Interviewer: How does an antibody grip a patch of short strands and loops, where aromatic side chains sit among glycine, alanine and serine? That is the problem posed by this TonB-dependent receptor domain-containing protein from Pseudomonadota.

The target is: MIAAYTYLDTTVQADTDPAVVGKRVAAVPRHLASLWLDYTVARPGLRGLKVGGGVRYVGRSAGDNVNTFDVPAVVLFDLGLSYDLGVERPALKGGRVAAHVNNLFDRTYVSSCFSAGGCFYGTRLTVTGDVSYRW

The starting Fv is: VH: QVQLVESGGGVVQPGRSLRLSCAASGFTFSDYVMHWVRQAPGKGLEWVAVILLDGDMKYYADSVKGRFTISRDNSKNTLYLQMNSLRAEDTAVYYCARTEIEGQYFYFYLDIWGQGTMVTVSS VL: DIQMTQSPSTLSASVGDRVTITCRASQSIYNFLAWYQQKPGKAPKLLIYKASTLQSGVPLRFSGSGSGTEFTLTISSLQPDDFATYYCQQFFGSITFGQGTKVEIK

Modelled complex:
């Protein structure tokens, strides 16, 4: 199990522009949290298989440096699968295959803004695969 | 050819409601941020509202907040503005307009505008 | 709110003149400014975005400059097609337009 939490307080203390003093810095969420759980399959014939799932919380953030709007918080889910080829087949030691799904439910969201006209959309559902070998 | 066509304008009494539509063609509507901008007769431009690609994020000018609702139907390539509790000061030509997206990044300048639809609020 | 103030409100000029329109922001907006042209009875047309970048299809006689709080739209040699009303627009904090500058025939 992997868990992480971050709290950020990024309030501007002094600036030549008085409109930003006491305001939160744009594009910085106050709360970030994540949890990842892995399960290693112990079933004979499937040893070396790992199945994982995770959740990510990205808290709301200011959308500009004068705090005229907020970017909403988002919750995202991910999946992972990996297989160590050498556990059941020693001749394949060092081989591994994996797949990872980011944003499992294909949430459409804004990840951050630094101004009303400067925003990024978050990454949609992505599936990546990799094959690796160590000798 | 990229085109935006507004409709649904008309004359209404104060306190009544009106729904504007904006039909989009010539581009992938779902890829673009959409806006409503209005212009009272003989006056300047006033931004009204914006809606992001998925419709989850909407922002309004203070003058219309709580009375107007922006929405979109990406399957019909159509932008909407629901205008409730109309007032005389809402009398204007209403334009729909779009913002281009550069990959996953965008700025709120308006590269394509419709021709406008007139809304008159009077007794 | 970020107020945008244009000057002059009205400008009389002849074909061939160099025309300069100024837009002032009430606070720094960096380069988050656009310029629009509007002819009577028609929708606005984007001329310039990010203070100085010319929109595709806009004649090279148009240029924009400035950053922070002071911005300028310049028409190097006014043409008959350029008589219109011009608006600046900030997109740093929400969206606001200047009140407009009408360019008329002298």
């Amino acid at each position: 199990m992997i868990a992480a939490y971050t709290y950020l307080d990024t309030t501007v203390q002094a600036d030549t522009d008085p409109a930003v003093v006491g305001k939160r810095v744009a594009a910085v969420p106050r709360h970030l949290a994540s949890l990842w759980l892995d399960y290693t399959v112990a079933r004979p014939g499937l040893r070396g298989l790992k199945v994982g799932g995770g959740v990510r919380y990205v808290g709301r953030s200011a959308g500009d440096n004068v705090n005229t709007f907020d970017v909403p918080a988002v919750v995202l889910f991910d999946l992972g699968l990996s297989y160590d080829l050498g556990v059941e087949r020693p001749a394949l030691k060092g081989g591994r295959v994996a797949a990872h799904v980011n944003n499992l439910f294909d949430r459409t969201y804004v990840s951050s803004c630094f101004s009303a006209g400067g925003c990024f959309y978050g990454t949609r559902l992505t599936v990546t695969g990799d094959v690796s070998y160590r000798w | 050819q990229v085109q935006l066509v507004e409709s649904g304008g008309g004359v209404v009494q104060p306190g009544r409601s009106l729904r504007l539509s904006c039909a989009a063609s010539g581009f992938t509507f779902s890829d673009y941020v959409m806006h409503w901008v209005r212009q009272a007769p003989g006056k300047g431009l006033e931004w009204v509202a914006v809606i992001l690609l998925d419709g989850d994020m909407k922002y309004y000018a203070d003058s219309v907040k709580g009375r107007f609702t922006i929405s979109r139907d990406n399957s019909k390539n159509t932008l909407y503005l629901q205008m409730n509790s109309l007032r005389a000061e809402d009398t204007a030509v209403y334009y729909c307009a779009r913002t281009e997206i550069e990959g996953q990044y965008f700025y709120f300048y308006l590269d394509i505008w419709g021709q406008g639809t007139m809304v008159t609020v009077s007794s | 709110d970020i107020q945008m103030t244009q000057s002059p409100s009205t400008l009389s000029a002849s074909v061939g003149d160099r025309v300069t329109i100024t837009c002032r922001a009430s606070q720094s907006i960096y380069n988050f400014l656009a310029w629009y042209q509007q002819k009577p009875g028609k929708a606005p047309k984007l001329l310039i975005y990010k203070a100085s970048t010319l929109q595709s299809g806009v004649p090279l006689r148009f240029s924009g400059s400035g950053s922070g709080t002071e911005f300028t739209l310049t028409i190097s040699s006014l043409q008959p097609d350029d008589f219109a009303t011009y608006y600046c627009q900030q997109f740093f904090g929400s969206i606001t337009f200047g009140q407009g500058t009408k360019v008329e025939i002298k």

Designer: Small residues offer little side chain to hold, but leave backbone open to hydrogen bonding. Every structure and outcome here is computed, and none is measured. Numbering runs sequentially along each chain, with H: for heavy, L: for light and no prefix for the target.

Initially, CDR-H3 lies along A116 to Y121, CDR-H2 covers F69, V71, P72 and V110, and CDR-L3 meets S115 to G117. Each variant is made from, and compared with, the incumbent, the best design so far.

Interviewer: Verdict on H:V33L+H:L53T+H:Y105E?

Designer: Predicted to be detrimental. In the incumbent, H:V33 grazes Y121, H:L53 rests against it, and H:Y105 covers G118, C119 and F120. The variant has no reliable pose, so I cannot single out a cause.

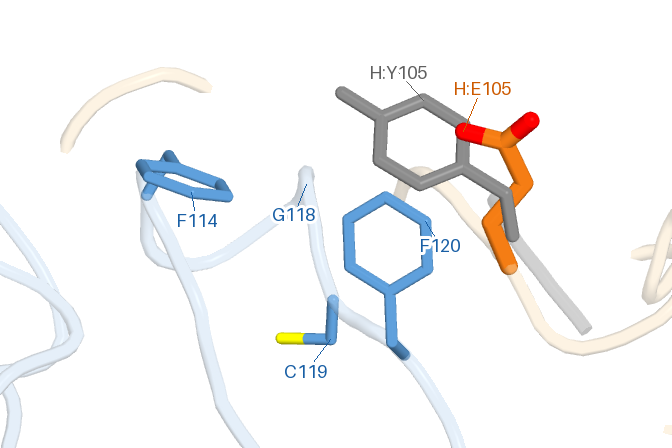
H:Y105E near F114, G118, C119 and F120, with the old side chain gray, the new one orange and target residues blue. Here and below, any dashes link polar atoms that lie close in one sampled model; some don't hold up in repeat predictions, and the text doesn't count them.

Interviewer: Would H:D54R+H:I101L+L:G93F hurt the binder's grip?

Designer: Yes, the model expects weaker binding. H:D54 skims T108, H:I101 leans on Y121, and L:G93 lies near D64 and A116. Reversing a charge, reshaping a contact or replacing glycine with a ring could each interfere, but no dependable pose emerges to tell us.

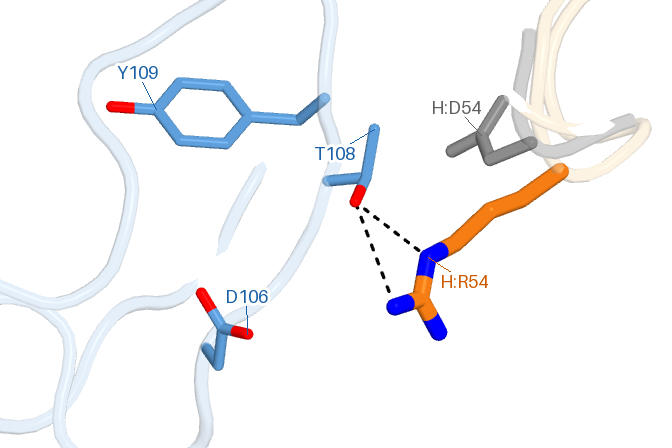
H:D54R beside D106, T108 and Y109.

Interviewer: Tell me plainly whether H:L53F+H:Y105V+H:F108Y helps or harms.

Designer: Harms, by prediction. These edits alter the contacts with Y121, G118 to F120, and A116, respectively. Larger rings at H:53 and H:108 might crowd the target, though the new placement is too uncertain to say.

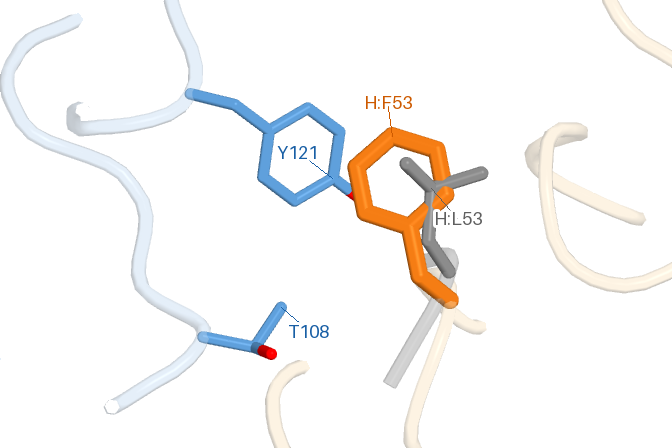
H:L53F near T108 and Y121, laid onto the earlier design's pose.

Interviewer: Verdict on H:Q104G+H:Y107W+H:F108L?

Designer: Detrimental in the model. H:Q104 pairs backbones with Y121, while H:Y107 and H:F108 sit against G117 and A116. Glycine may loosen the loop and tryptophan may be too bulky, but without a credible pose those remain guesses.

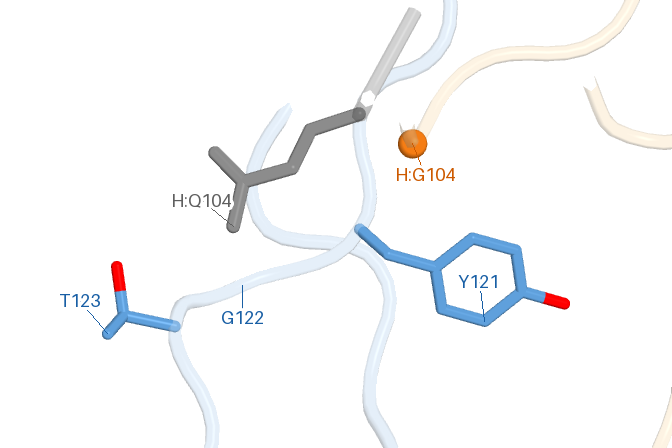
H:Q104G alongside Y121, G122 and T123.

Interviewer: Would H:Y107F+H:F108A+L:F32H weaken the grip?

Designer: No, predicted binding improves, and this becomes the incumbent. The pose shifts. H:A108 gives up the old ring's contact with A116, nestles against G117 and forms a backbone hydrogen bond with it. H:F107 now only brushes G117, L:H32 loses a faint S115 contact, and H:Q104 gains another bond to Y121's backbone. Less bulk may let the backbones approach, though the edits share the credit.

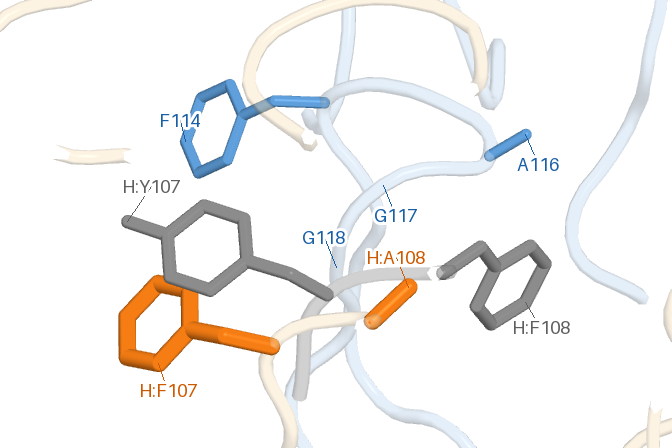
H:F108A and H:Y107F with F114, A116, G117 and G118.

Interviewer: Does H:M57V+H:Y105S+L:S94N help or harm?

Designer: Neither, really, in the prediction, so the incumbent stays. In CDR-H2, H:V57 trades V71 for F69 while keeping P72 and V110. H:S105 still meets F120, suggesting that a ring is dispensable there. L:N94 turns a glancing contact into a hydrogen bond with A116's backbone, without net benefit.

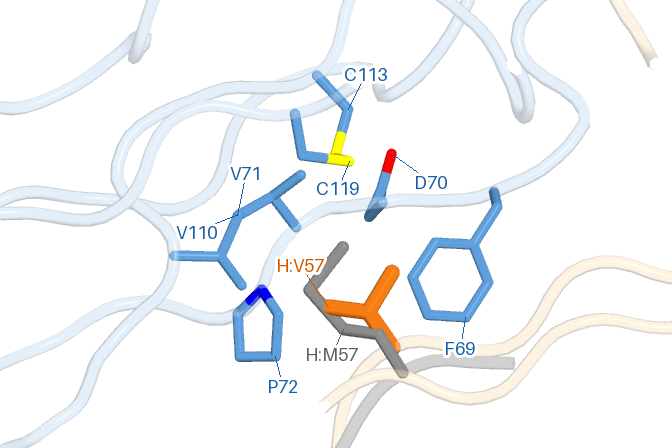
H:M57V among F69, V71, P72 and V110.

Interviewer: Verdict on H:L53F+H:F107D+L:F91I?

Designer: Computed as detrimental. H:L53 both leans on Y121 and bonds to it through its backbone, while H:F107 and L:F91 skim G117. The variant finds no trustworthy pose. H:L53F has now appeared in two losing variants, but never alone.

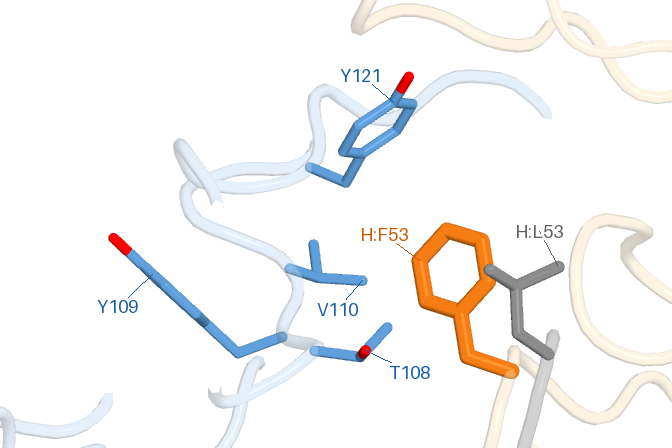
H:L53F near T108, Y109, V110 and Y121.

Interviewer: Would H:Q104G+H:F107Y+H:A108F hurt binding?

Designer: Yes, it is predicted to. The original rings return and the pose shifts. H:F108 goes back to A116, and the backbone bond with G117 passes to H:Y107. H:G104 keeps backbone pairing with Y121 but loses glutamine's additional bond. That fits a preference for glutamine at H:104 and a small H:108, without separating them.

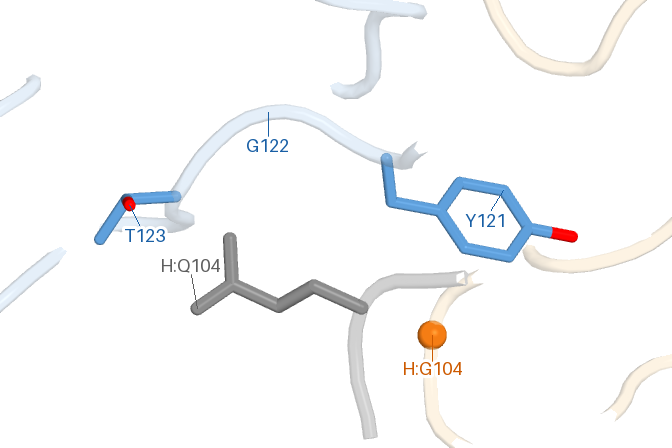
H:Q104G with Y121, G122 and T123.

Interviewer: Plainly, does H:L52G+H:L110F+L:I95T help or harm?

Designer: Neither, as modelled, and none is kept. H:G52 loses leucine's contact with C119 and merely grazes Y121. H:110 has no lasting contact either way, and L:T95 drifts from A116 and G117. H:D54 gains a hydrogen bond to T108, perhaps offsetting H:M57's loss of V71 and P72.

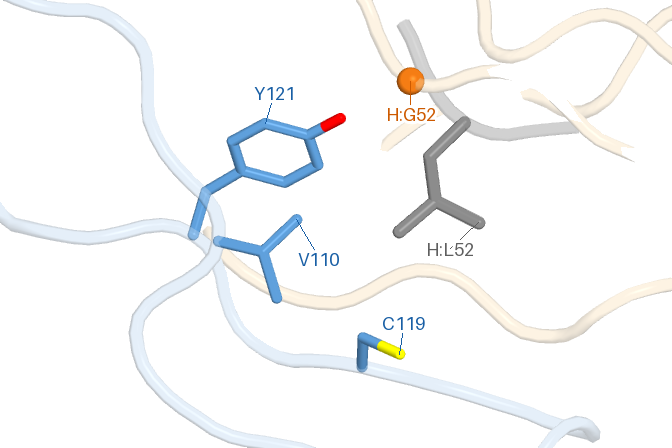
H:L52G near V110, C119 and Y121.

Interviewer: Verdict on H:L53F+H:F106L+L:F91W?

Designer: Strongly detrimental, by prediction. H:F106 in the incumbent spans G118, C119 and Y121 and pairs backbones with C119. Leucine may fill that space poorly, but the residues facing Y121 and G117 at H:53 and L:91 also grow, and no reliable pose remains to apportion blame.

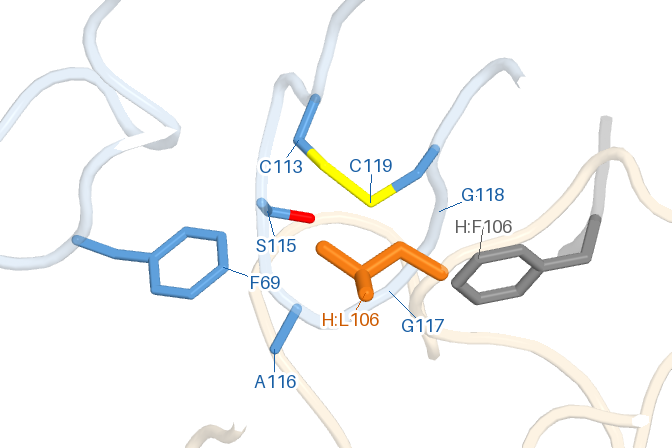
H:F106L near F69, C113 and S115 to C119, laid onto the earlier design's pose.

Interviewer: Would H:L52G+H:Y59V+H:Y105E hurt the grip?

Designer: No, it is expected to improve it, giving a new incumbent. H:V59 keeps tyrosine's contacts with F69 and A116, and H:E105 still lies against F120. H:G52 again vacates C119, which H:M57 now reaches while releasing V71. H:D54 settles against T108 and L:F91 against G117. Trimming CDR-H2 may allow closer seating. H:L52G appeared earlier in a tie and H:Y105E in a loss, so accompanying edits matter.

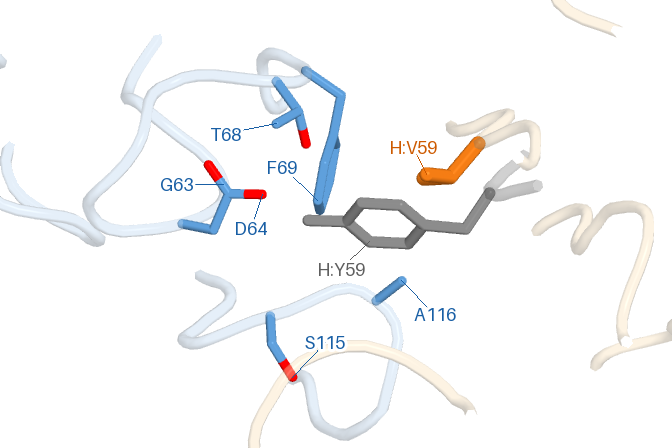
H:Y59V near D64, T68, F69, S115 and A116.

Interviewer: Tell me whether H:D56Y+H:F107L+L:F92N helps or harms.

Designer: It helps predicted binding, and all three edits carry forward. H:L107 leaves its faint contacts with G117 and G118 to rest against F114, which L:F91 also reaches. H:Y56 keeps only a light touch on P72, and L:N92 loses a backbone bond to S115. I infer that nonpolar contact with F114 outweighs those losses.

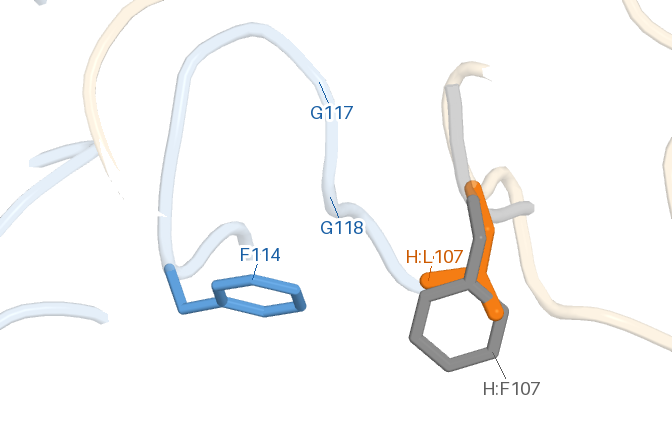
H:F107L with F114, G117 and G118.

Interviewer: Verdict on H:G52E+H:F106Q+L:F91S?

Designer: Detrimental, the model says. H:E52 gains contact with V110 and a hydrogen bond to Y121. H:Q106 and L:S91 keep their backbone bonds, but the former loses G117 and Y121, the latter F114 and G117. H:L107 also leaves F114, and H:A108 loses its G117 bond. Polar bonds apparently cannot make up for the missing rings.

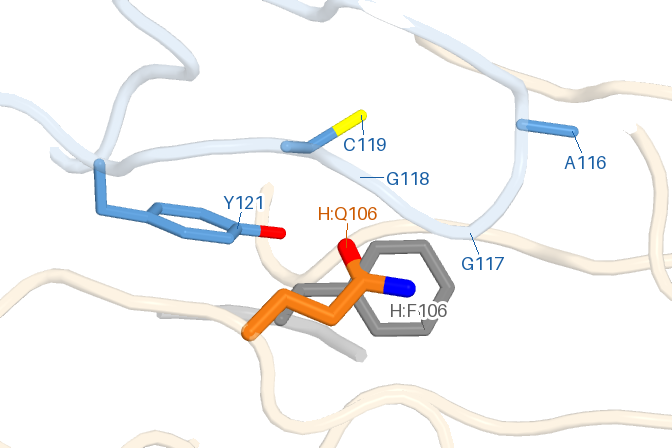
H:F106Q beside A116 to C119 and Y121.

Interviewer: Would H:I101F+H:L107E+L:G93P hurt binding?

Designer: Yes, predicted binding weakens. H:F101 loses isoleucine's hold on Y121. H:E107 abandons F114, plausibly because a carboxylate suits that nonpolar ring poorly. L:P93 loses glycine's backbone bond to S115, consistent with proline's rigidity and lack of an amide hydrogen.

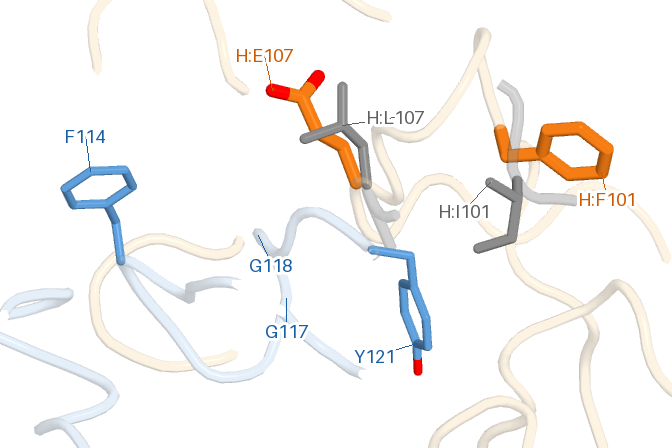
H:L107E and H:I101F with F114, G117, G118 and Y121.

Interviewer: Which design comes out best overall?

Designer: The one carrying H:L52G+H:D56Y+H:Y59V+H:Y105E+H:Y107L+H:F108A+L:F32H+L:F92N. Its predicted binding is far better than the start's, with moderate confidence in the interface.

Its sequence is: VH: QVQLVESGGGVVQPGRSLRLSCAASGFTFSDYVMHWVRQAPGKGLEWVAVIGLDGYMKVYADSVKGRFTISRDNSKNTLYLQMNSLRAEDTAVYYCARTEIEGQEFLAYLDIWGQGTMVTVSS VL: DIQMTQSPSTLSASVGDRVTITCRASQSIYNHLAWYQQKPGKAPKLLIYKASTLQSGVPLRFSGSGSGTEFTLTISSLQPDDFATYYCQQFNGSITFGQGTKVEIK

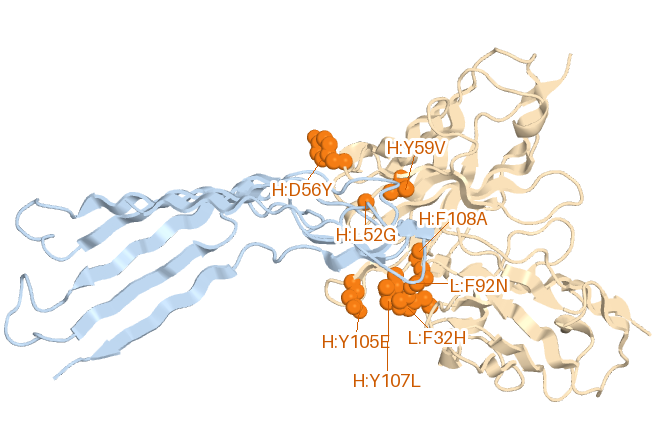
The final complex, with the target pale blue, the binder pale orange and side chains that differ from the start as orange spheres.

Interviewer: What does this target want from a binder?

Designer: The predictions favor backbone hydrogen bonds surrounded by well-fitted nonpolar side chains. H:Q104, H:F106 and H:A108 pair with Y121, C119 and G117, while L:F91 and L:G93 bond to S115. They favor aromatic rings at H:106 and L:91, aliphatic H:L53 and H:I101 against Y121, and leucine at H:107 against F114. H:M57 covers the hydrophobic patch of F69, V71, P72 and V110. Small residues suit H:52, H:59 and H:108, while H:105 tolerates polar ones.

They disfavor phenylalanine at H:53, H:101 or H:108, acids at H:107, glycine at H:104, bulky or rigid residues at L:93, and replacing H:F106 or L:F91. Since every edit comes in a combination, each preference remains an inference.